Reshaping a nanobody against an HxlR-type protein

A proline set within a helix, where prolines are uncommon, was the most distinctive residue of this site on an HTH hxlR-type domain-containing protein from Actinomycetes. Nothing here was measured: all structures and effects on binding were computational predictions.

Target sequence: MAESAEIVESEESCAALRSILSRVGEKWAPVVMTELVTEPRRFNELRRRLAPITQRMLTATLRGLESDGLITRTVHPTVPPQVEYGLTDAGRELLAILSGVARWTDRHLDAIHTARQASRGR

Starting nanobody: EVKLVESGGGLVQPGGSLRLSCAASGFTSFIHKMGWYRQTPGKQRDLVADIISNGVTKYGDSVKGRFTISRDNTKNTVYLQMNSLKPEDTAVYYCAAAPLYYSGELYWGQGTQVTVSS

Computed backbone of the complex, before any changes:
Amino acid sequence: MAESAEIVESEESCAALRSILSRVGEKWAPVVMTELVTEPRRFNELRRRLAPITQRMLTATLRGLESDGLITRTVHPTVPPQVEYGLTDAGRELLAILSGVARWTDRHLDAIHTARQASRGR
Amino acid sequence: EVKLVESGGGLVQPGGSLRLSCAASGFTSFIHKMGWYRQTPGKQRDLVADIISNGVTKYGDSVKGRFTISRDNTKNTVYLQMNSLKPEDTAVYYCAAAPLYYSGELYWGQGTQVTVSS
């Protein structure tokens, strides 16, 4: 009984990990996060900087990132109201990890290509 | 291996112009942002200008209206046209690049010296 609960929790932890990795592997999610590194931004600013992203895709991307706690959505009580998106501490930490993976890939790209050529036909 | 190779630095008189170039190689097919920073002795590196892959630019306040950044995505090359140069523009200029998943850590070139003096 206790062992079954630990197994279920371990599977839930793995599923949560896979879900987060899937999120940041999406085409637009890491690019949106990257645009929020230096400052919060409004929707239309993100739309312009990330063209050709569609409004529908940006909306969906922002909703997903917010639901995972990777960004914040802040409504400023101006006239008209201004909505800003920003990176959370968790989002910033995750992006730093992904940046490391990207740097690793860039450093090893030639070696990866060489290894792939040598192993073709396997 | 990632490389950023700068060129175009040198000595120029006040009011003159220089054009810097930086070619990037060894990246995956996507470089999100490229740009230029500058550093004088005893100070931190300051943003001069950056440009993202769709052409949107940002400039440091002290260079707005005088400097123009541009980018050739097919060559992964970024350019900085520096006009109306002033002695306070004297610095080492560093090319910088941010891939996808940029978190504030940039790839850097070796730097090129720009000296503005009469």
């Amino acid at each position: 009984m206790a062992e079954s609960a630990e197994i279920v929790e371990s599977e839930e932890s793995c599923a949560a990990l896979r879900s987060i990795l899937s999120r940041v592997g999406e085409k637009w999610a890491p690019v949106v996060m990257t645009e929020l590194v230096t400052e919060p931004r409004r929707f239309n600013e993100l739309r312009r900087r990330l063209a050709p992203i569609t409004q529908r895709m940006l909306t969906a991307t922002l909703r997903g990132l917010e639901s995972d706690g990777l960004i914040t959505r802040t409504v400023h009580p101006t006239v008209p109201p201004q909505v800003e998106y920003g990176l959370t501490d968790a989002g910033r930490e995750l992006l730093a990890i992904l940046s490391g993976v990207a740097r690793w890939t860039d450093r090893h790209l030639d070696a990866i290509h060489t290894a792939r050529q040598a192993s073709r036909g396997r | 291996e990632v490389k950023l190779v700068e060129s175009g630095g040198g000595l120029v008189q006040p009011g003159g112009s220089l054009r810097l170039s930086c070619a990037a190689s060894g990246f995956t097919s996507f470089i999100h942002k490229m740009g230029w920073y500058r550093q004088t002795p005893g100070k931190q590196r300051d943003l001069v200008a950056d440009i993202i892959s769709n052409g949107v630019t940002k400039y440091g306040d002290s260079v707005k209206g005088r400097f123009t950044i541009s980018r050739d995505n097919t060559k992964n090359t970024v350019y900085l046209q520096m006009n109306s140069l002033k002695p306070e523009d004297t610095a080492v200029y560093y090319c910088a690049a941010a891939p996808l998943y940029y978190s504030g850590e940039l790839y850097w070139g070796q730097g090129t010296q720009v000296t503005v003096s009469s």

Numbering ran sequentially along each chain, not by an antibody scheme. Every replacement was made in the binder, on the current lead, which at first was the starting nanobody.

The first mutant carried Y101->R in CDR3. The starting nanobody could not be placed reliably on the target, so the tyrosine's partners were unknown. The mutant ranked worse. Its placement was also uncertain, leaving no structural explanation.

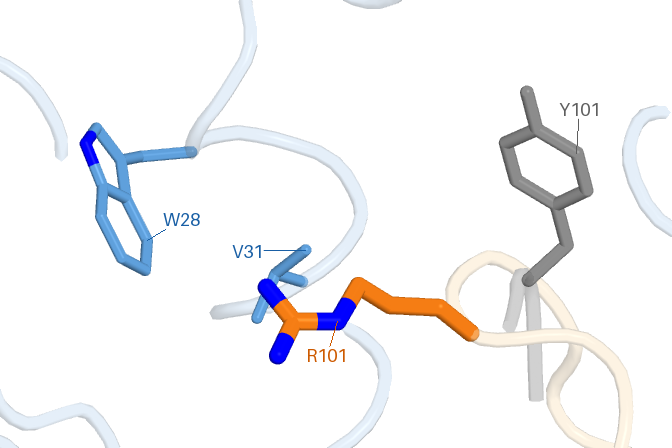
Y101->R near target W28 and V31, with the old binder overlaid on the new pose, the old side chain gray, the new one orange and target residues blue. These views use one predicted model apiece and draw its polar contacts as dashes; the text counts only contacts that most of the models share.

Y101->W + G104->A enlarged two CDR3 residues, again with no known partners. The pair was predicted to destabilize the complex, and no dependable binding mode emerged.

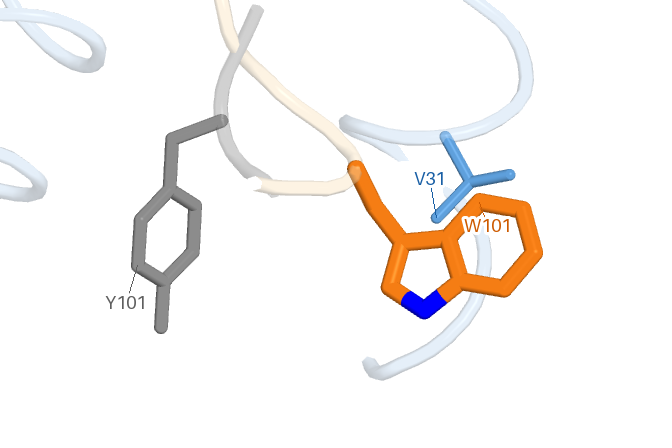
Y101->W beside target V31, with the old binder overlaid on the new pose.

N54->D + Y102->M put an acid in CDR2 and removed a ring from CDR3, at positions whose contacts were unresolved. This ranked below the starting nanobody, with a pose too uncertain to interpret.

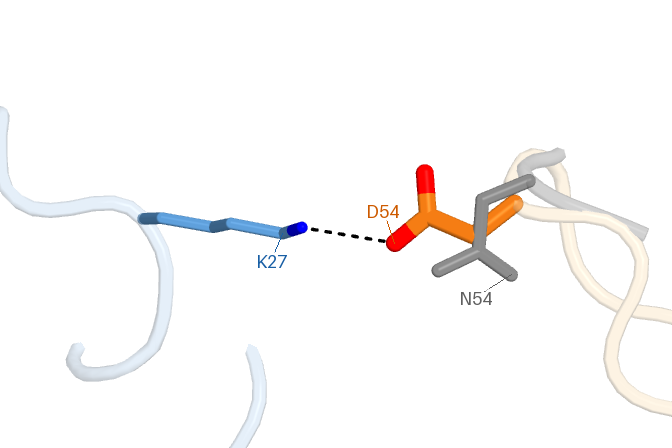
N54->D near target K27, with the old binder overlaid on the new pose.

G26->H + N54->D combined the same acid with a histidine in CDR1, where the glycine likewise had no assignable partners. The mutant ranked worse and remained poorly placed, so the starting nanobody stayed the current lead.

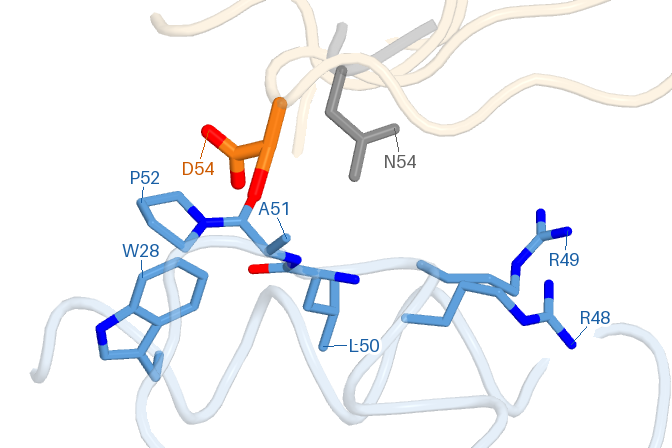
N54->D with target W28, R48, R49 and L50.

K33->Y + I52->L + Y101->L changed one residue in each CDR, none with established contacts. It ranked better and became the current lead. A defined pose now appeared: binder L101 rested against target P30 and V31, L52 lay against target R49, and Y33 grazed that arginine. Leucine plausibly suited the nonpolar proline and valine, although none of the three replacements could be credited alone.

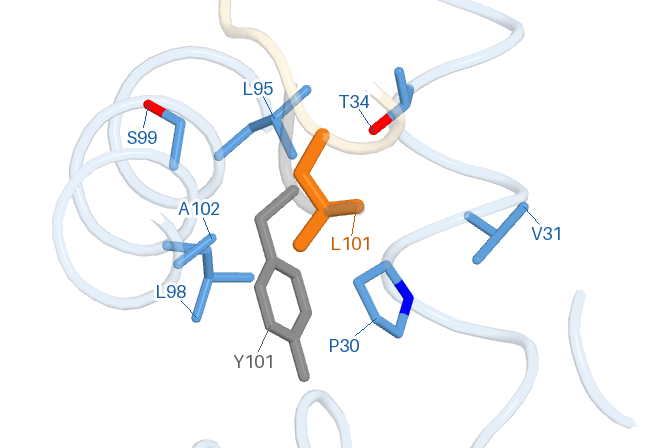
Y101->L among target P30, V31, T34 and L98.

L52->V shortened the CDR2 side chain lying against target R49. This single replacement was predicted to stabilize the complex and was carried forward. Valine kept the contact, while binder H32 gained a hydrogen bond to target E35 and binder L106 met target T38. The smaller residue probably let the surfaces settle closer, even though binder D50 now approached another acid, target E39.

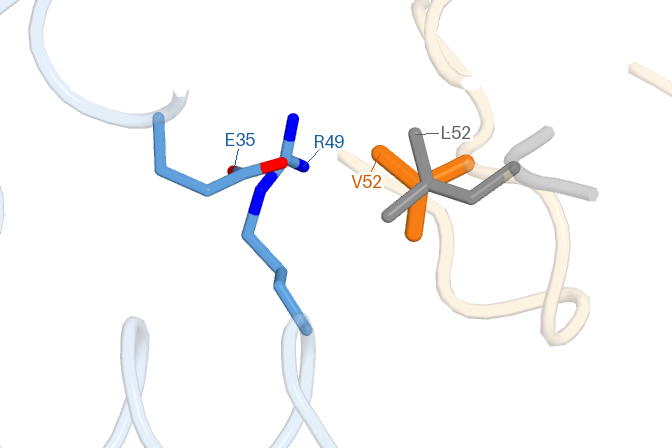
L52->V beside target E35 and R49.

Next came V56->A + P99->L + G104->K. V56 had leaned on target R48 and R49, P99 had grazed T34, and G104 had only brushed V37, R92, L95 and A96. The mutant ranked worse. A56 and L99 kept the same partners, while K104 touched target A96 and came near target R103. Repulsion between those positive charges may have outweighed a new contact between binder Y102 and target S99.

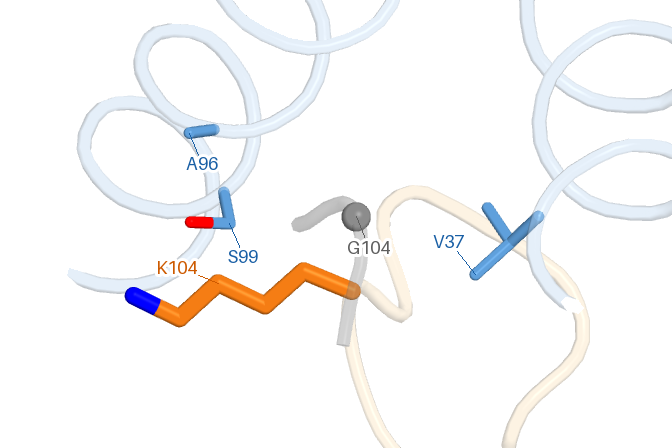
G104->K with target V37, A96 and S99.

L101->F + Y102->R + G104->A reworked CDR3, where L101 had covered target P30 and V31, Y102 had met T34 and V37, and G104 had made only glancing contacts. The prediction was a less stable complex. F101 kept the leucine's partners, A104 lay against target L95 and A96, and both R102 and A104 hydrogen-bonded through their backbones to target S99. Trading a ring for a charge on a largely nonpolar surface was a possible cost.

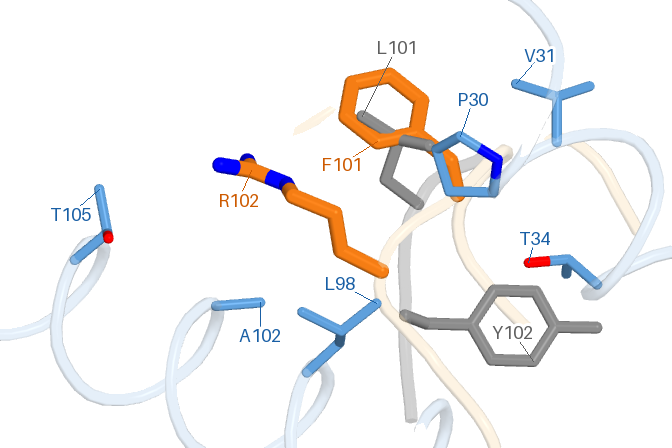
Y102->R and L101->F near target P30, V31, T34 and L98, with the old binder overlaid on the new pose.

T28->Y + L101->M replaced a CDR1 threonine hydrogen-bonded to target D106 and the leucine on target P30 and V31. This mutant ranked far better and became the current lead. Y28 spread across target A102, R103 and D106, M101 retained the leucine's partners, and binder H32 gained contact with target L50. The broad ring probably covered more of the helix, and flexible methionine may have fitted more closely, but their shares were not separated.

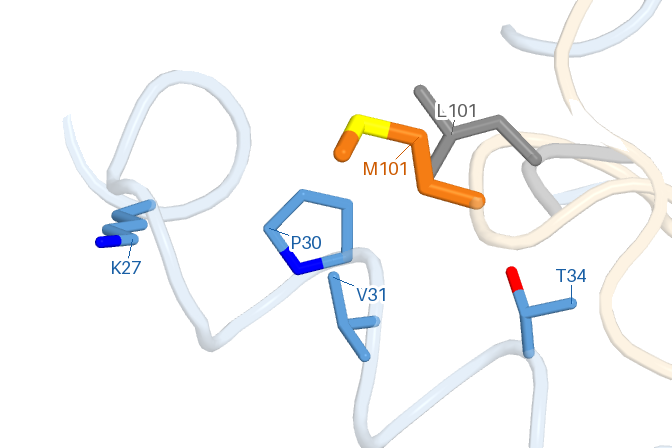
L101->M with target K27, P30, V31 and T34.

Y28->T + H32->Y + K58->R followed. Y28 had covered target A102, R103 and D106, while H32 had hydrogen-bonded to target E35 and the R49 backbone and touched L50. K58 in CDR2 had formed salt bridges with target E39 and E45, close to R41. The mutant ranked far worse, and its pose shifted. T28 reached only D106, Y32 engaged T34 and E35 but left R49 and L50, and R58 bridged only to E39. Binder V52 also lost its contact with target R49, and N54 its bond to R48. The larger ring at 32 may have displaced CDR2, compounding the loss of Y28.

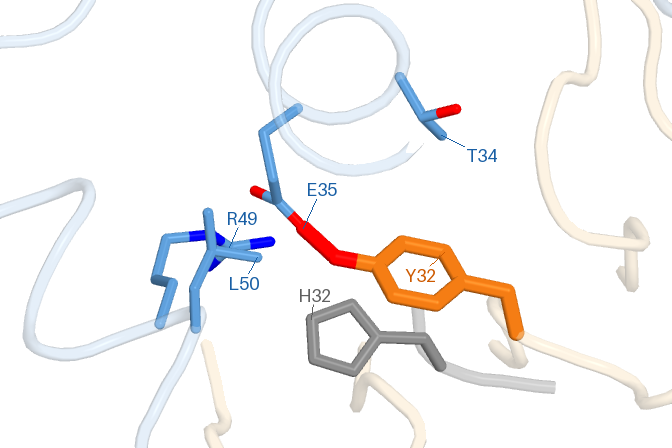
H32->Y among target T34, E35, R49 and L50.

K58->Y + G104->W put aromatic rings in place of the lysine paired with target E39 and E45 and the glycine whose backbone now bonded to target S99. It was predicted to destabilize the complex greatly, and no reliable pose remained. Lost salt bridges or crowding at position 104 could each have been responsible.

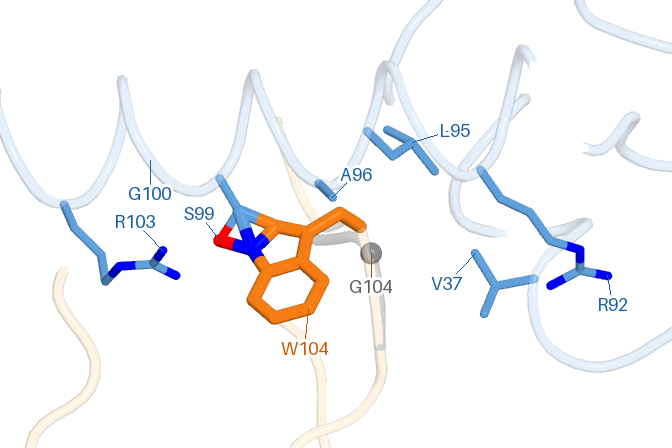
G104->W with target V37, L95, A96 and S99.

In L100->N + S103->R, the CDR3 leucine had rested on target V31, while the serine had skimmed T34, V37, L95 and S99. The result ranked far below the current lead. R103 formed a salt bridge with target D106, but N100 had no lasting partner, binder Y28 lost target A102 and R103, and binder H32 lost target L50. The new charge pair apparently could not repay the lost packing.

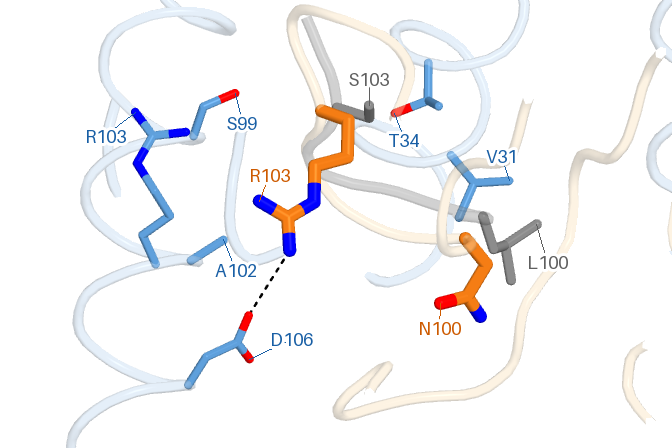
S103->R and L100->N near target V31, T34, R103 and D106.

H32->S, made alone, removed the CDR1 ring that linked target E35, R49 and L50. A large destabilization was predicted. Serine kept no persistent contact, probably because it was too short to span those partners.

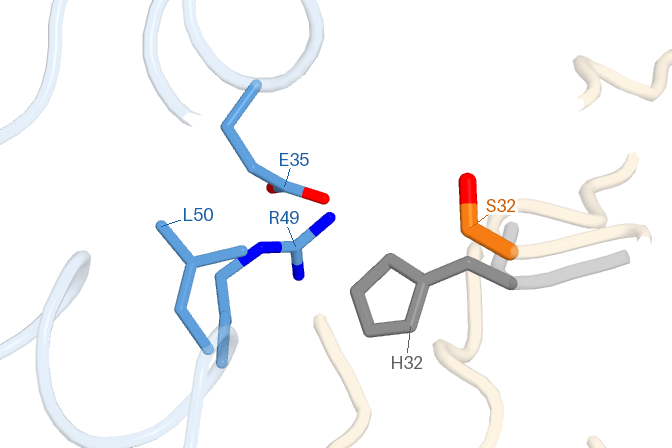
H32->S beside target E35, R49 and L50.

Y28->H + M101->W + Y102->F altered the tyrosine on target A102, R103 and D106, the methionine on P30 and V31, and its CDR3 neighbor. In the current lead, binder Y102 nestled against target P30, L98 and A102, hydrogen-bonded to the V24 backbone, and used its own backbone to bond with T34 and S99. The mutant ranked worse. H28 touched only D106, W101 kept the methionine's partners, and F102 lost V24 and A102. Reduced coverage and the missing hydroxyl at 102 were likely contributors.

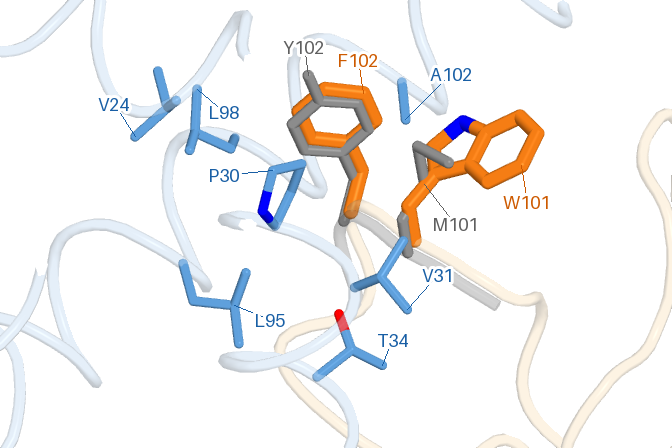
Y102->F and M101->W among target V24, P30, V31 and L98.

V52->I + M101->Y + Y102->N changed the valine on target R49 and both CDR3 residues around target P30. This combination ranked far worse. I52 still met R49, but Y101 left V31 and took over the P30, L98 and A102 patch, while N102 made only faint contacts. Binder H32 gained packing against target E35 but lost L50, and binder N54 lost its bond to target R48. A tyrosine one position earlier seemed a poor substitute for Y102.

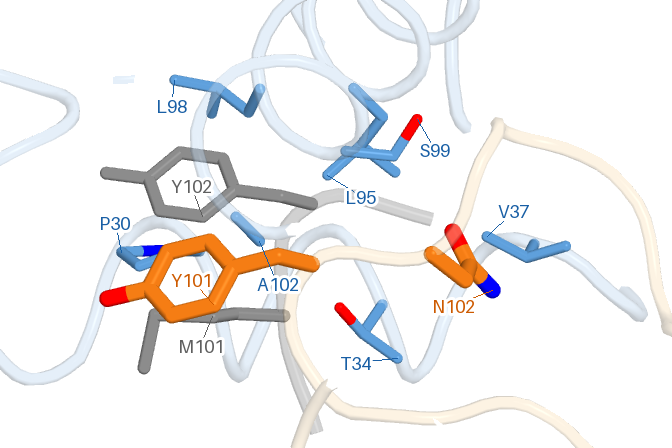
Y102->N and M101->Y near target P30, T34, L98 and A102, with the old binder overlaid on the new pose.

Y33->A + S103->M + E105->Q replaced a CDR1 tyrosine now resting on target T38, the lightly engaged CDR3 serine, and a glutamate that grazed target V37. The complex was predicted to be much less stable. M103 reached target S99, but A33 only brushed R49 and Q105 had no regular partner. Binder Y28 lost target A102 and H32 lost target L50, although binder D50 no longer sat near target E39. Removing the ring at 33 may have loosened CDR1 as a whole.

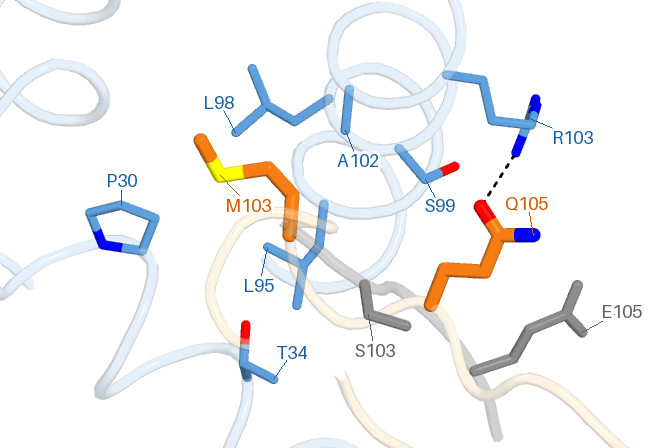
S103->M and E105->Q with target T34, L95, S99 and R103.

N54->S + Y102->F trimmed the asparagine bonded to the backbone of target R48 and R49 and the tyrosine bonded to target V24, T34 and S99. It ranked worse. S54 preserved the asparagine's bonds, and F102 kept the ring's packing and the T34 bond but lost those to V24 and S99. This pointed to the tyrosine hydroxyl, though a cost from S54 could not be excluded.

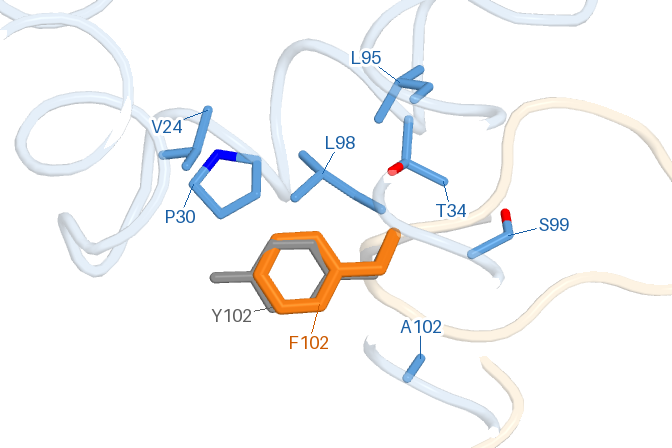
Y102->F among target V24, P30, T34, L98 and S99.

The best design overall carried T28->Y + K33->Y + I52->V + Y101->M relative to the starting nanobody. It ranked far better than the start, and its interface was predicted with confidence.

Final nanobody: EVKLVESGGGLVQPGGSLRLSCAASGFYSFIHYMGWYRQTPGKQRDLVADIVSNGVTKYGDSVKGRFTISRDNTKNTVYLQMNSLKPEDTAVYYCAAAPLMYSGELYWGQGTQVTVSS

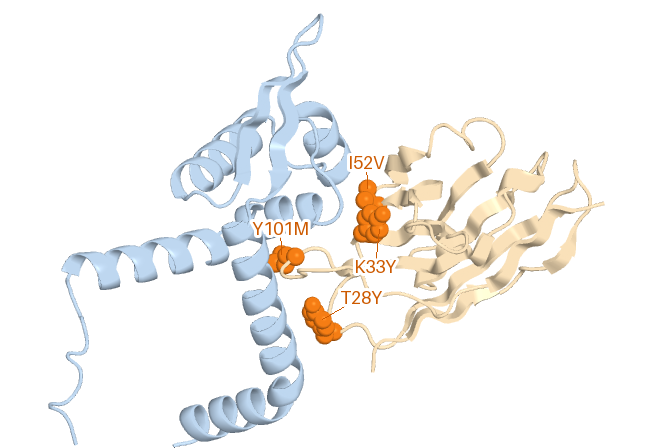
The whole final complex, with the target pale blue, the binder pale orange and side chains that differ from the start as orange spheres.

The predictions favored a binder that covered target P30 and V31 with nonpolar, nonaromatic side chains, L100 and M101, followed by Y102, whose ring lay on target P30, L98 and A102 and whose hydroxyl could reach the V24 backbone. In CDR1 they favored tyrosine at 28 across target A102, R103 and D106, tyrosine at 33 on target T38, and histidine at 32 linking target E35, R49 and L50. In CDR2, compact valines at 52 and 56 lay along the target arginines, N54 bonded to their backbone, D50 paired with target R49, and K58 paired with target E39 and E45.

Single replacements supported histidine over serine at 32 and valine over leucine at 52, while most other preferences rested on combined changes. Within that limit, the predictions argued against aromatic rings at binder position 101, any substitute tried for Y102, a polar residue at 100, and larger side chains at 103 or 104. They also disfavored gaining a salt bridge at the expense of established packing.